# Shaping a nanobody against a bacterial MGMT family protein

The target is a bacterial protein of the MGMT family. Its site spans helical residues, including Tyr21, Arg39, Ala42 and Tyr68, and loop residues, including Trp52 and Leu63 through Glu66.

Target sequence: MSWDPVYKLVKQIPRGRVTTYGALAKALRLRGGARTAGRALAATPTGRGIPWHRVVGDRGKLLIPEPYASLQRKLLESEGVKIVEFRVDFAKHGWTPKGAAKKAKRNVGGKKKKTR

Starting nanobody: QVQLAESGGGLVQAGGSLRLSCAASGRILFIYIMGWFRQAPGKERDFVAGIRWLTGKTYYADSVKGRFTITRDNYKNTLYLQMDSLKPEDTAVYYCKGKVVGFMSSEYYDVWGQGTLVTVSS

In silico complex, binder last:
């Protein structure tokens, strides 16, 4: 049952929205970061309606290999998500779970750091 | 952890039939290909049959075409091999193999079962 918190959070991603492996890992404080979130999603149980397709890499990149890259694209497109060259426009379609949001700190010229 | 468990092996007379099953435990959802391999004593492990998990497209070694049928049940994560018209040369340990997809780029992982012995007597 070690991945159930991941699946519970993934189920919260709204239709037509995406989040990243890194954002999931931050929200859940996963040791191993984005890679650990990826392992959890690779073990997604069948038949439970877990929207694994709504999880993408940094900057909206679709990271899983074929044949599931094309499946992910089709599922996202059916939800109104535009995909260009296997990348989702994160400004339009991004969703960040609670606990993954950048803390309010002064980042002079800084941007959110992403791990993979 | 992904685990594969074969069953259905045994002793059978030439001309007979067996059905092998390979159950993928619990957490294996993104299967690219599954297949059967066999290893006779003193020989290398040889491809027998494969199936692309999403499409159901099948592939067979020439030596088994028309006699063996590979199938899968997506909901049970179970692979089957129906073996008909068995010959003594089919005697081998039969292994289930899965090639599974990781969610990070460039990751395909092979998973092997423990093997199940099929003996075909003349």
């Amino acid at each position: 049952m070690s991945w159930d918190p991941v699946y519970k959070l993934v189920k919260q991603i709204p239709r037509g929205r995406v989040t990243t492996y890194g954002a999931l890992a931050k929200a859940l404080r996963l040791r191993g970061g984005a890679r650990t979130a990826g392992r959890a999603l690779a073990a997604t149980p069948t038949g439970r309606g877990i929207p694994w397709h709504r999880v993408v890499g940094d900057r909206g990149k679709l990271l899983i290999p074929e044949p599931y890259a094309s499946l992910q694209r089709k599922l996202l497109e059916s939800e109104g998500v535009k995909i260009v060259e296997f990348r989702v426009d994160f400004a339009k379609h991004g969703w960040t779970p609670k606990g993954a949001a950048k803390k309010a700190k002064r980042n002079v010229g800084g941007k959110k750091k992403k791990t993979r | 952890q992904v685990q594969l468990a074969e069953s259905g092996g045994g002793l059978v007379q030439a001309g007979g039939s067996l059905r092998l099953s390979c159950a993928a435990s619990g957490r294996i959802l993104f299967i690219y290909i599954m297949g059967w391999f066999r290893q006779a004593p003193g020989k290398e492990r040889d491809f027998v049959a494969g199936i692309r998990w999403l499409t159901g497209k099948t592939y067979y070694a020439d030596s088994v075409k028309g006699r063996f049928t590979i199938t899968r049940d997506n909901y049970k994560n179970t692979l089957y091999l129906q073996m008909d018209s068995l010959k003594p040369e089919d005697t081998a340990v039969y292994y289930c193999k899965g090639k599974v997809v990781g969610f990070m780029s460039s990751e395909y992982y092979d998973v092997w079962g423990q093997g199940t012995l099929v003996t075909v007597s003349s």

All structures and binding effects here are computed, not measured. Numbering runs sequentially along each chain, without an antibody scheme. Substitutions are always in the nanobody, and each design is built on and compared with the running best.

## Design 1

Q: Tell me plainly, does phenylalanine 30 to valine help or harm predicted binding?

A: It harms it greatly. In CDR1, Phe30 rests against target Ala42, Thr44, Trp52 and Tyr68. With valine, probably too short to span them, no reliable pose emerges.

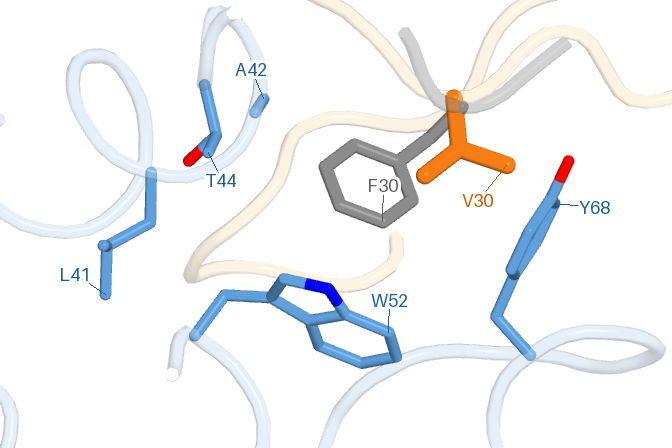
Phenylalanine 30 to valine, overlaid on the earlier pose near target Trp52 and Tyr68 (old side chain gray, new orange, target blue). The close-ups each come from a single predicted structure, whose polar contacts are dashed; the text goes by what most predictions agree on, which may be fewer bonds.

## Design 2

Q: May I ask whether serine 105 to arginine, with tyrosine 108 to tryptophan, is bad news for predicted binding?

A: Yes, very bad. In CDR3, Ser105 has no lasting contact, while Tyr108 touches target Pro65 and hydrogen-bonds to Glu66's backbone. The variant's placement is uncertain, and either substitution could be responsible.

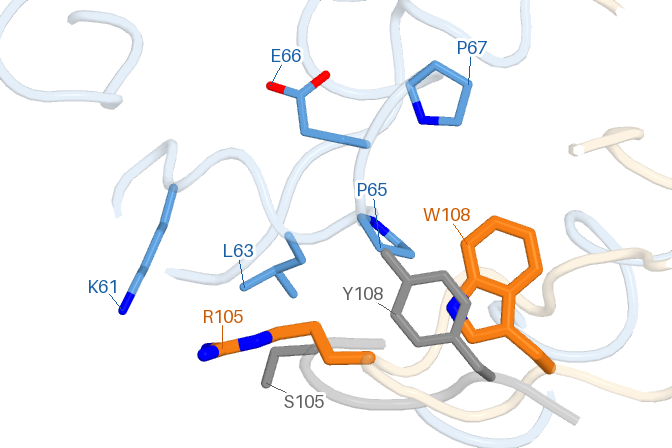
Serine 105 to arginine and tyrosine 108 to tryptophan, near target Pro65 and Glu66.

## Design 3

Q: Will glutamate 107 to isoleucine let the binder engage more strongly?

A: No, less strongly, the prediction says. CDR3's Glu107 only grazes target Pro65, yet isoleucine leaves the pose in doubt. The contacts don't explain this.

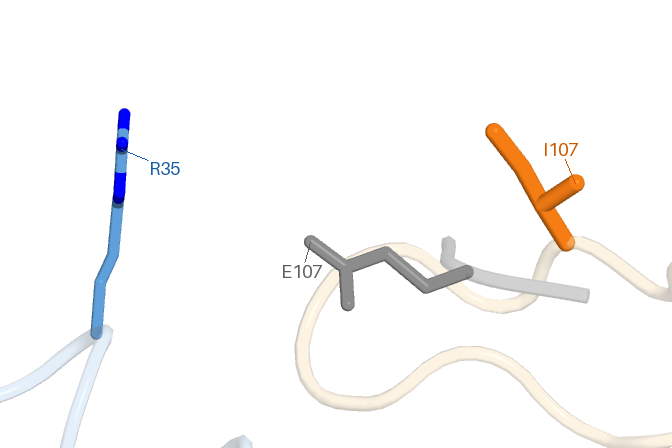
Glutamate 107 to isoleucine, with target Arg35.

## Design 4

Q: Do arginine 27 to glutamate and methionine 104 to phenylalanine help or harm predicted binding?

A: They help, and become the running best. CDR1's residue 27 moves from target Ala43 to Arg39 and Ala42, plausibly favored by its new negative charge. CDR3's Met104 touches only target Leu63, whereas phenylalanine adds Tyr21, Ala34, Arg35 and Gly38.

Binder Ile28 and Leu29 gain backbone hydrogen bonds to target Ala42, while binder Phe103 loses target Leu41, Ala42 and Trp52. This design can't apportion the credit.

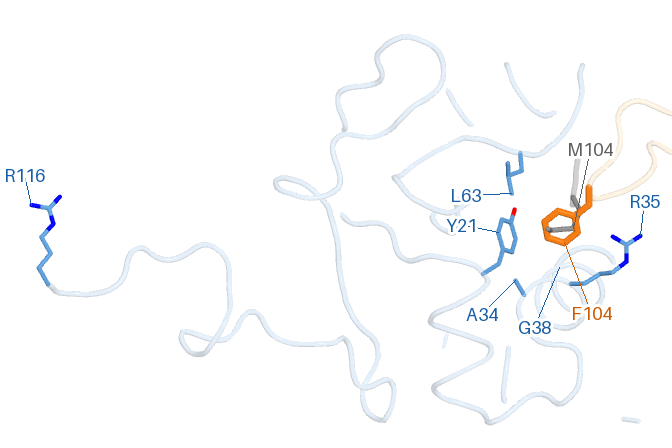
Methionine 104 to phenylalanine, near target Tyr21, Arg35 and Leu63.

## Design 5

Q: Is phenylalanine 103 to isoleucine bad news for predicted binding?

A: No, it's good news, and the running best takes it. Both side chains touch target Tyr21, Gly38 and Ile64, so contacts alone give no reason. Perhaps a smaller residue fits better beside binder Phe104.

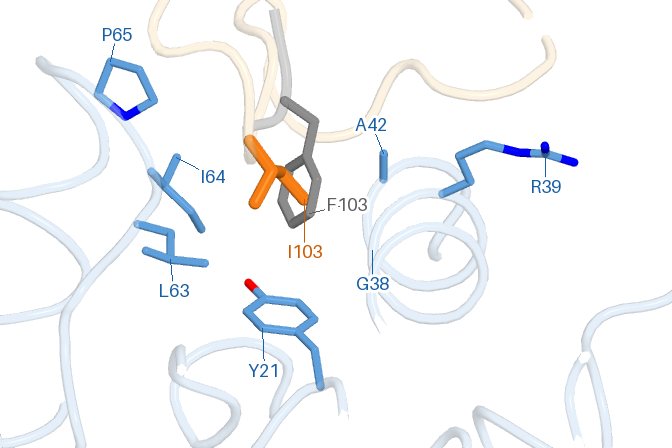
Phenylalanine 103 to isoleucine, near target Tyr21, Gly38 and Ile64.

## Design 6

Q: Will leucine 29 to isoleucine, with phenylalanine 30 to tyrosine, strengthen engagement?

A: No, predicted binding is far weaker, with no dependable pose. Leu29 and Phe30 both lean on target Ala42 and Trp52, and Phe30 also reaches Ile64 and Tyr68. Altered branching or an added hydroxyl could upset this hydrophobic cluster.

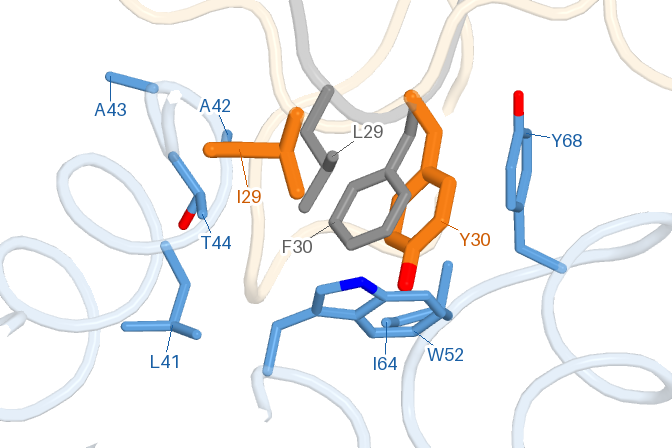
Leucine 29 to isoleucine and phenylalanine 30 to tyrosine, overlaid on the earlier pose near target Ala42 and Trp52.

## Design 7

Q: Plainly, does isoleucine 103 to valine help or harm predicted binding?

A: Neither, really. Valine, one carbon smaller, keeps target Tyr21 but gives up Gly38 and Ile64 at little apparent cost. The running best retains isoleucine.

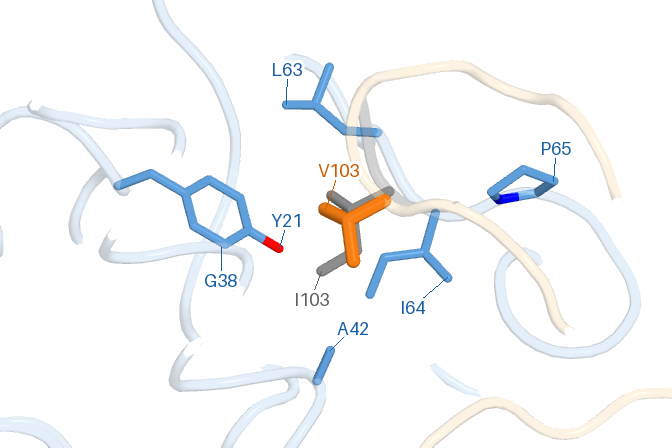
Isoleucine 103 to valine, near target Tyr21, Gly38 and Ile64.

## Design 8

Q: Might glycine 26 to phenylalanine be bad news for predicted binding?

A: Yes, very bad. CDR1's Gly26 just brushes target Ala42 and Ala43, and the variant can't be placed reliably. Glycine may permit a backbone shape the loop needs.

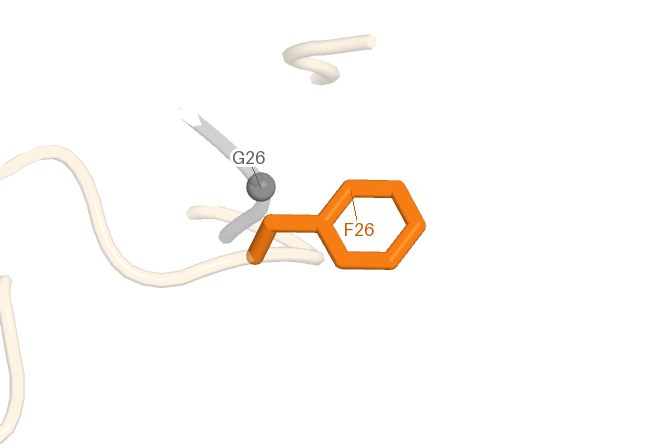
Glycine 26 to phenylalanine, with no target residue close enough to draw.

## Design 9

Q: Will glycine 26 to glutamate, with isoleucine 103 to leucine, tighten the hold?

A: No, it is predicted to loosen greatly, and the pose becomes uncertain. Gly26 skims target Ala42 and Ala43, while Ile103 meets Tyr21, Gly38 and Ile64. Losing glycine might suffice, so leucine can't be judged separately.

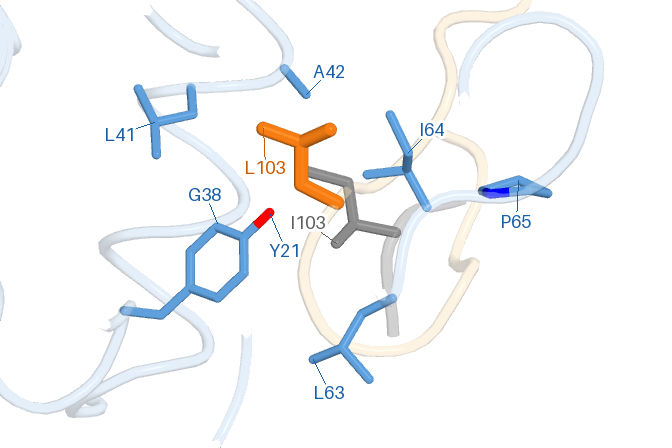
Isoleucine 103 to leucine, near target Tyr21, Gly38 and Ile64.

## Design 10

Q: Does valine 101 to threonine help or harm predicted binding?

A: It helps, and joins the running best. This CDR3 residue keeps target Pro65 but leaves Tyr68. Binder Tyr108 gains contact with target Pro65, and binder Phe30 loses target Ala42. Threonine is a polar lookalike of valine, but the contacts don't show why it does better.

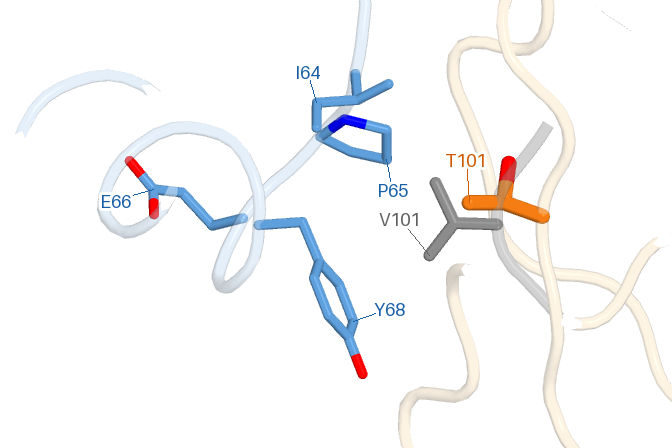
Valine 101 to threonine, near target Pro65 and Tyr68.

## Design 11

Q: Is tyrosine 32 to glutamine bad news for predicted binding?

A: Yes, it is. CDR1's Tyr32 lies against target Pro67, whereas glutamine only grazes Glu66 and Pro67. Binder Ile103 gains target Ile64, but binder Tyr108 loses packing against target Glu66. Aromatic rings stack well on proline, which glutamine probably can't match.

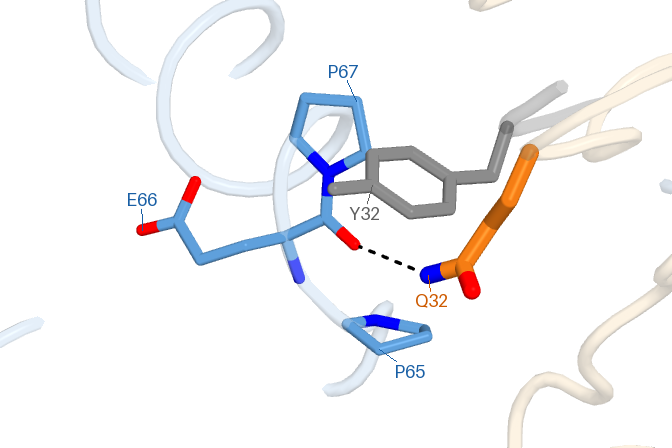
Tyrosine 32 to glutamine, near target Glu66 and Pro67.

## Design 12

Q: Will phenylalanine 30 to leucine make the binder engage more strongly?

A: No, far less strongly in the model. Leucine trades target Trp52, Ile64 and Tyr68 for Ala42 alone. Binder Leu29 picks up target Tyr68, but binder Ile103 and Tyr108 lose packing. Hydrophobicity without the ring seems insufficient.

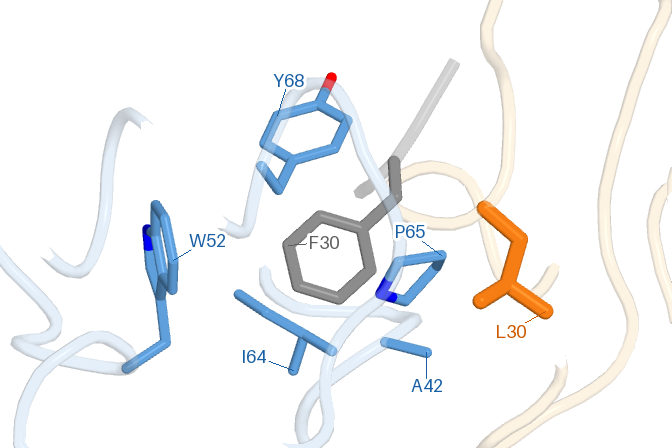
Phenylalanine 30 to leucine, near target Ala42, Trp52 and Tyr68.

## Design 13

Q: Tell me, does glutamate 27 to arginine help or harm predicted binding?

A: It harms it greatly, leaving no trustworthy pose. Glu27 touches target Ala42 and forms a salt bridge with Arg39. Restoring arginine likely turns attraction into repulsion, suggesting that glutamate contributed in design 4.

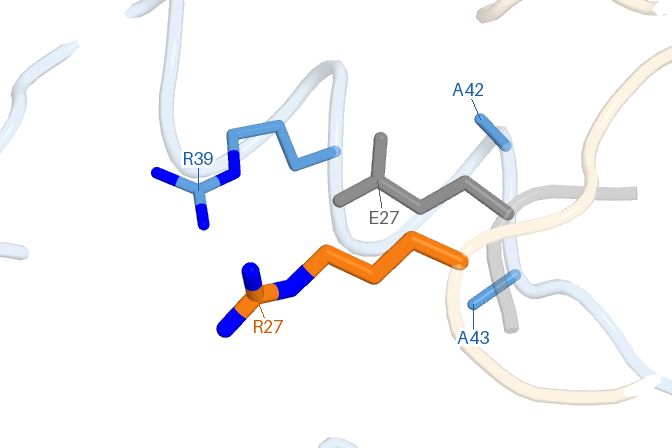
Glutamate 27 to arginine, overlaid on the earlier pose near target Arg39.

## Design 14

Q: With Thr101 in place, is isoleucine 103 to valine bad news for predicted binding?

A: No, it's good news, giving a new running best. Valine keeps target Tyr21, Gly38 and Leu63 and sheds Leu41, while binder Leu29 loses target Thr44. These losses don't explain the gain, but the contrast with design 7 suggests that neighboring residues matter.

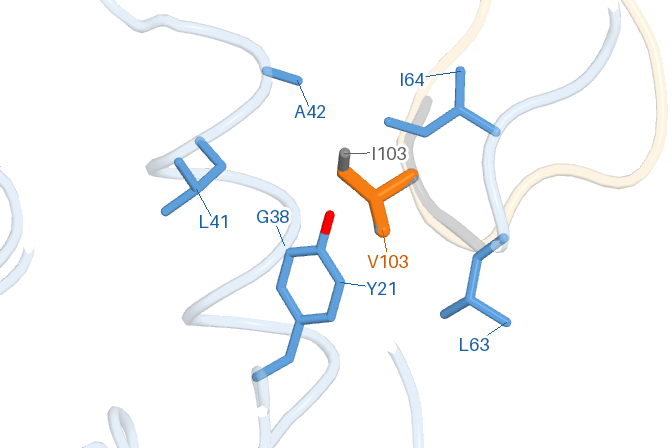
Isoleucine 103 to valine, near target Tyr21, Gly38 and Leu63.

## Design 15

Q: Will tyrosine 108 to leucine strengthen engagement?

A: No, predicted binding falls steeply. Tyrosine rests on target Pro65 and hydrogen-bonds to Glu66's backbone. Leucine, lacking ring and hydroxyl, makes no lasting contact, and binder Leu54 also loses target Leu71.

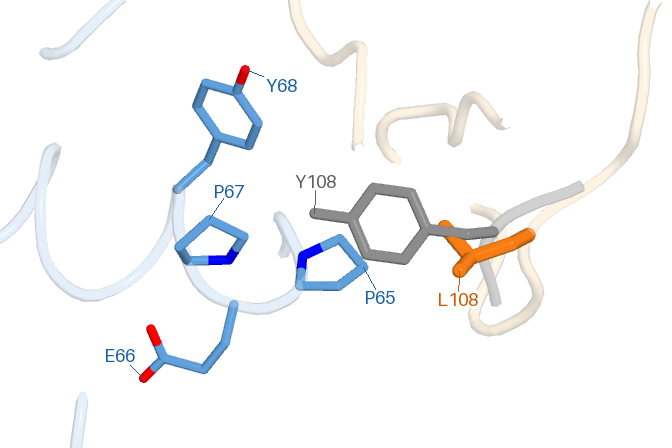
Tyrosine 108 to leucine, near target Pro65 and Glu66.

## Design 16

Q: Does leucine 54 to asparagine help or harm predicted binding?

A: It harms it greatly. CDR2's Leu54 nestles against target Pro67, Tyr68 and Leu71, a greasy patch that probably disfavors an amide. Asparagine merely brushes the first two. Binder Leu29 regains target Thr44, but framework Tyr75 loses its backbone hydrogen bond to target Thr46.

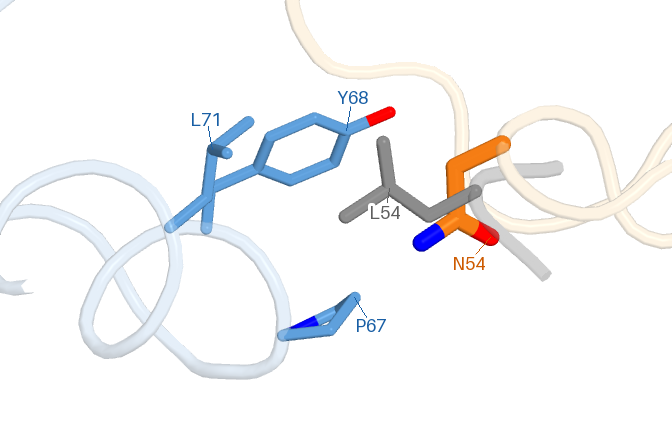
Leucine 54 to asparagine, near target Pro67, Tyr68 and Leu71.

## Design 17

Q: With Thr101 and Val103 present, is glycine 26 to phenylalanine bad news for predicted binding?

A: Yes, very bad, and the pose is again unresolved. Gly26 still hardly meets target Ala42 and Ala43, so loop shape seems a likelier cause than lost contact.

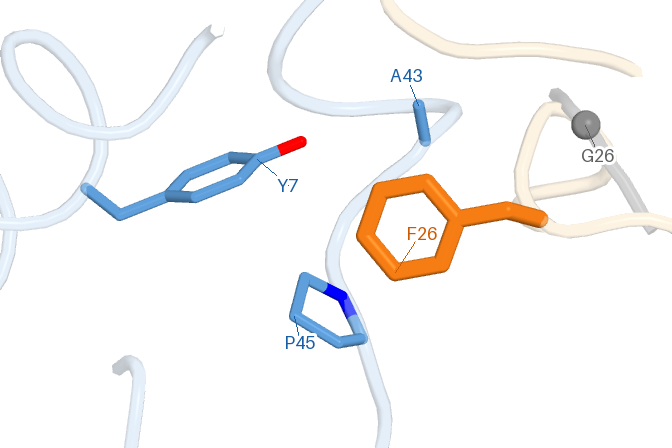
Glycine 26 to phenylalanine, overlaid on the earlier pose near target Ala43 and Pro45.

## What this target wants

The overall best is design 14, carrying Glu27, Thr101, Val103 and Phe104. It is predicted to bind far better than the starting nanobody, with a confidently modelled interface.

Final nanobody: QVQLAESGGGLVQAGGSLRLSCAASGEILFIYIMGWFRQAPGKERDFVAGIRWLTGKTYYADSVKGRFTITRDNYKNTLYLQMDSLKPEDTAVYYCKGKVTGVFSSEYYDVWGQGTLVTVSS

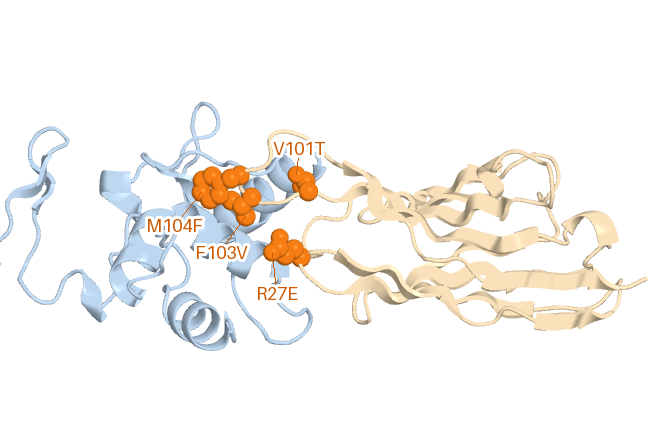
The final complex, with target pale blue, binder pale orange and substituted side chains as orange spheres.

In CDR1, the predictions favor glycine at 26, an acidic residue at 27 facing target Arg39, and backbone hydrogen bonds from 28 and 29 to target Ala42. They favor phenylalanine at 30 against target Trp52, Ile64 and Tyr68, and tyrosine at 32 on target Pro67. CDR2's position 54 suits a hydrophobic side chain.

In CDR3, they favor threonine at 101 beside target Pro65, compact valine at 103, and tyrosine at 108 reaching target Glu66's backbone. Phe104 covers the patch around target Tyr21, though its contribution is never tested alone.

The models argue against bulk at 26, positive charge at 27, losing the rings at 30, 32 or 108, an amide at 54, and isoleucine at 107.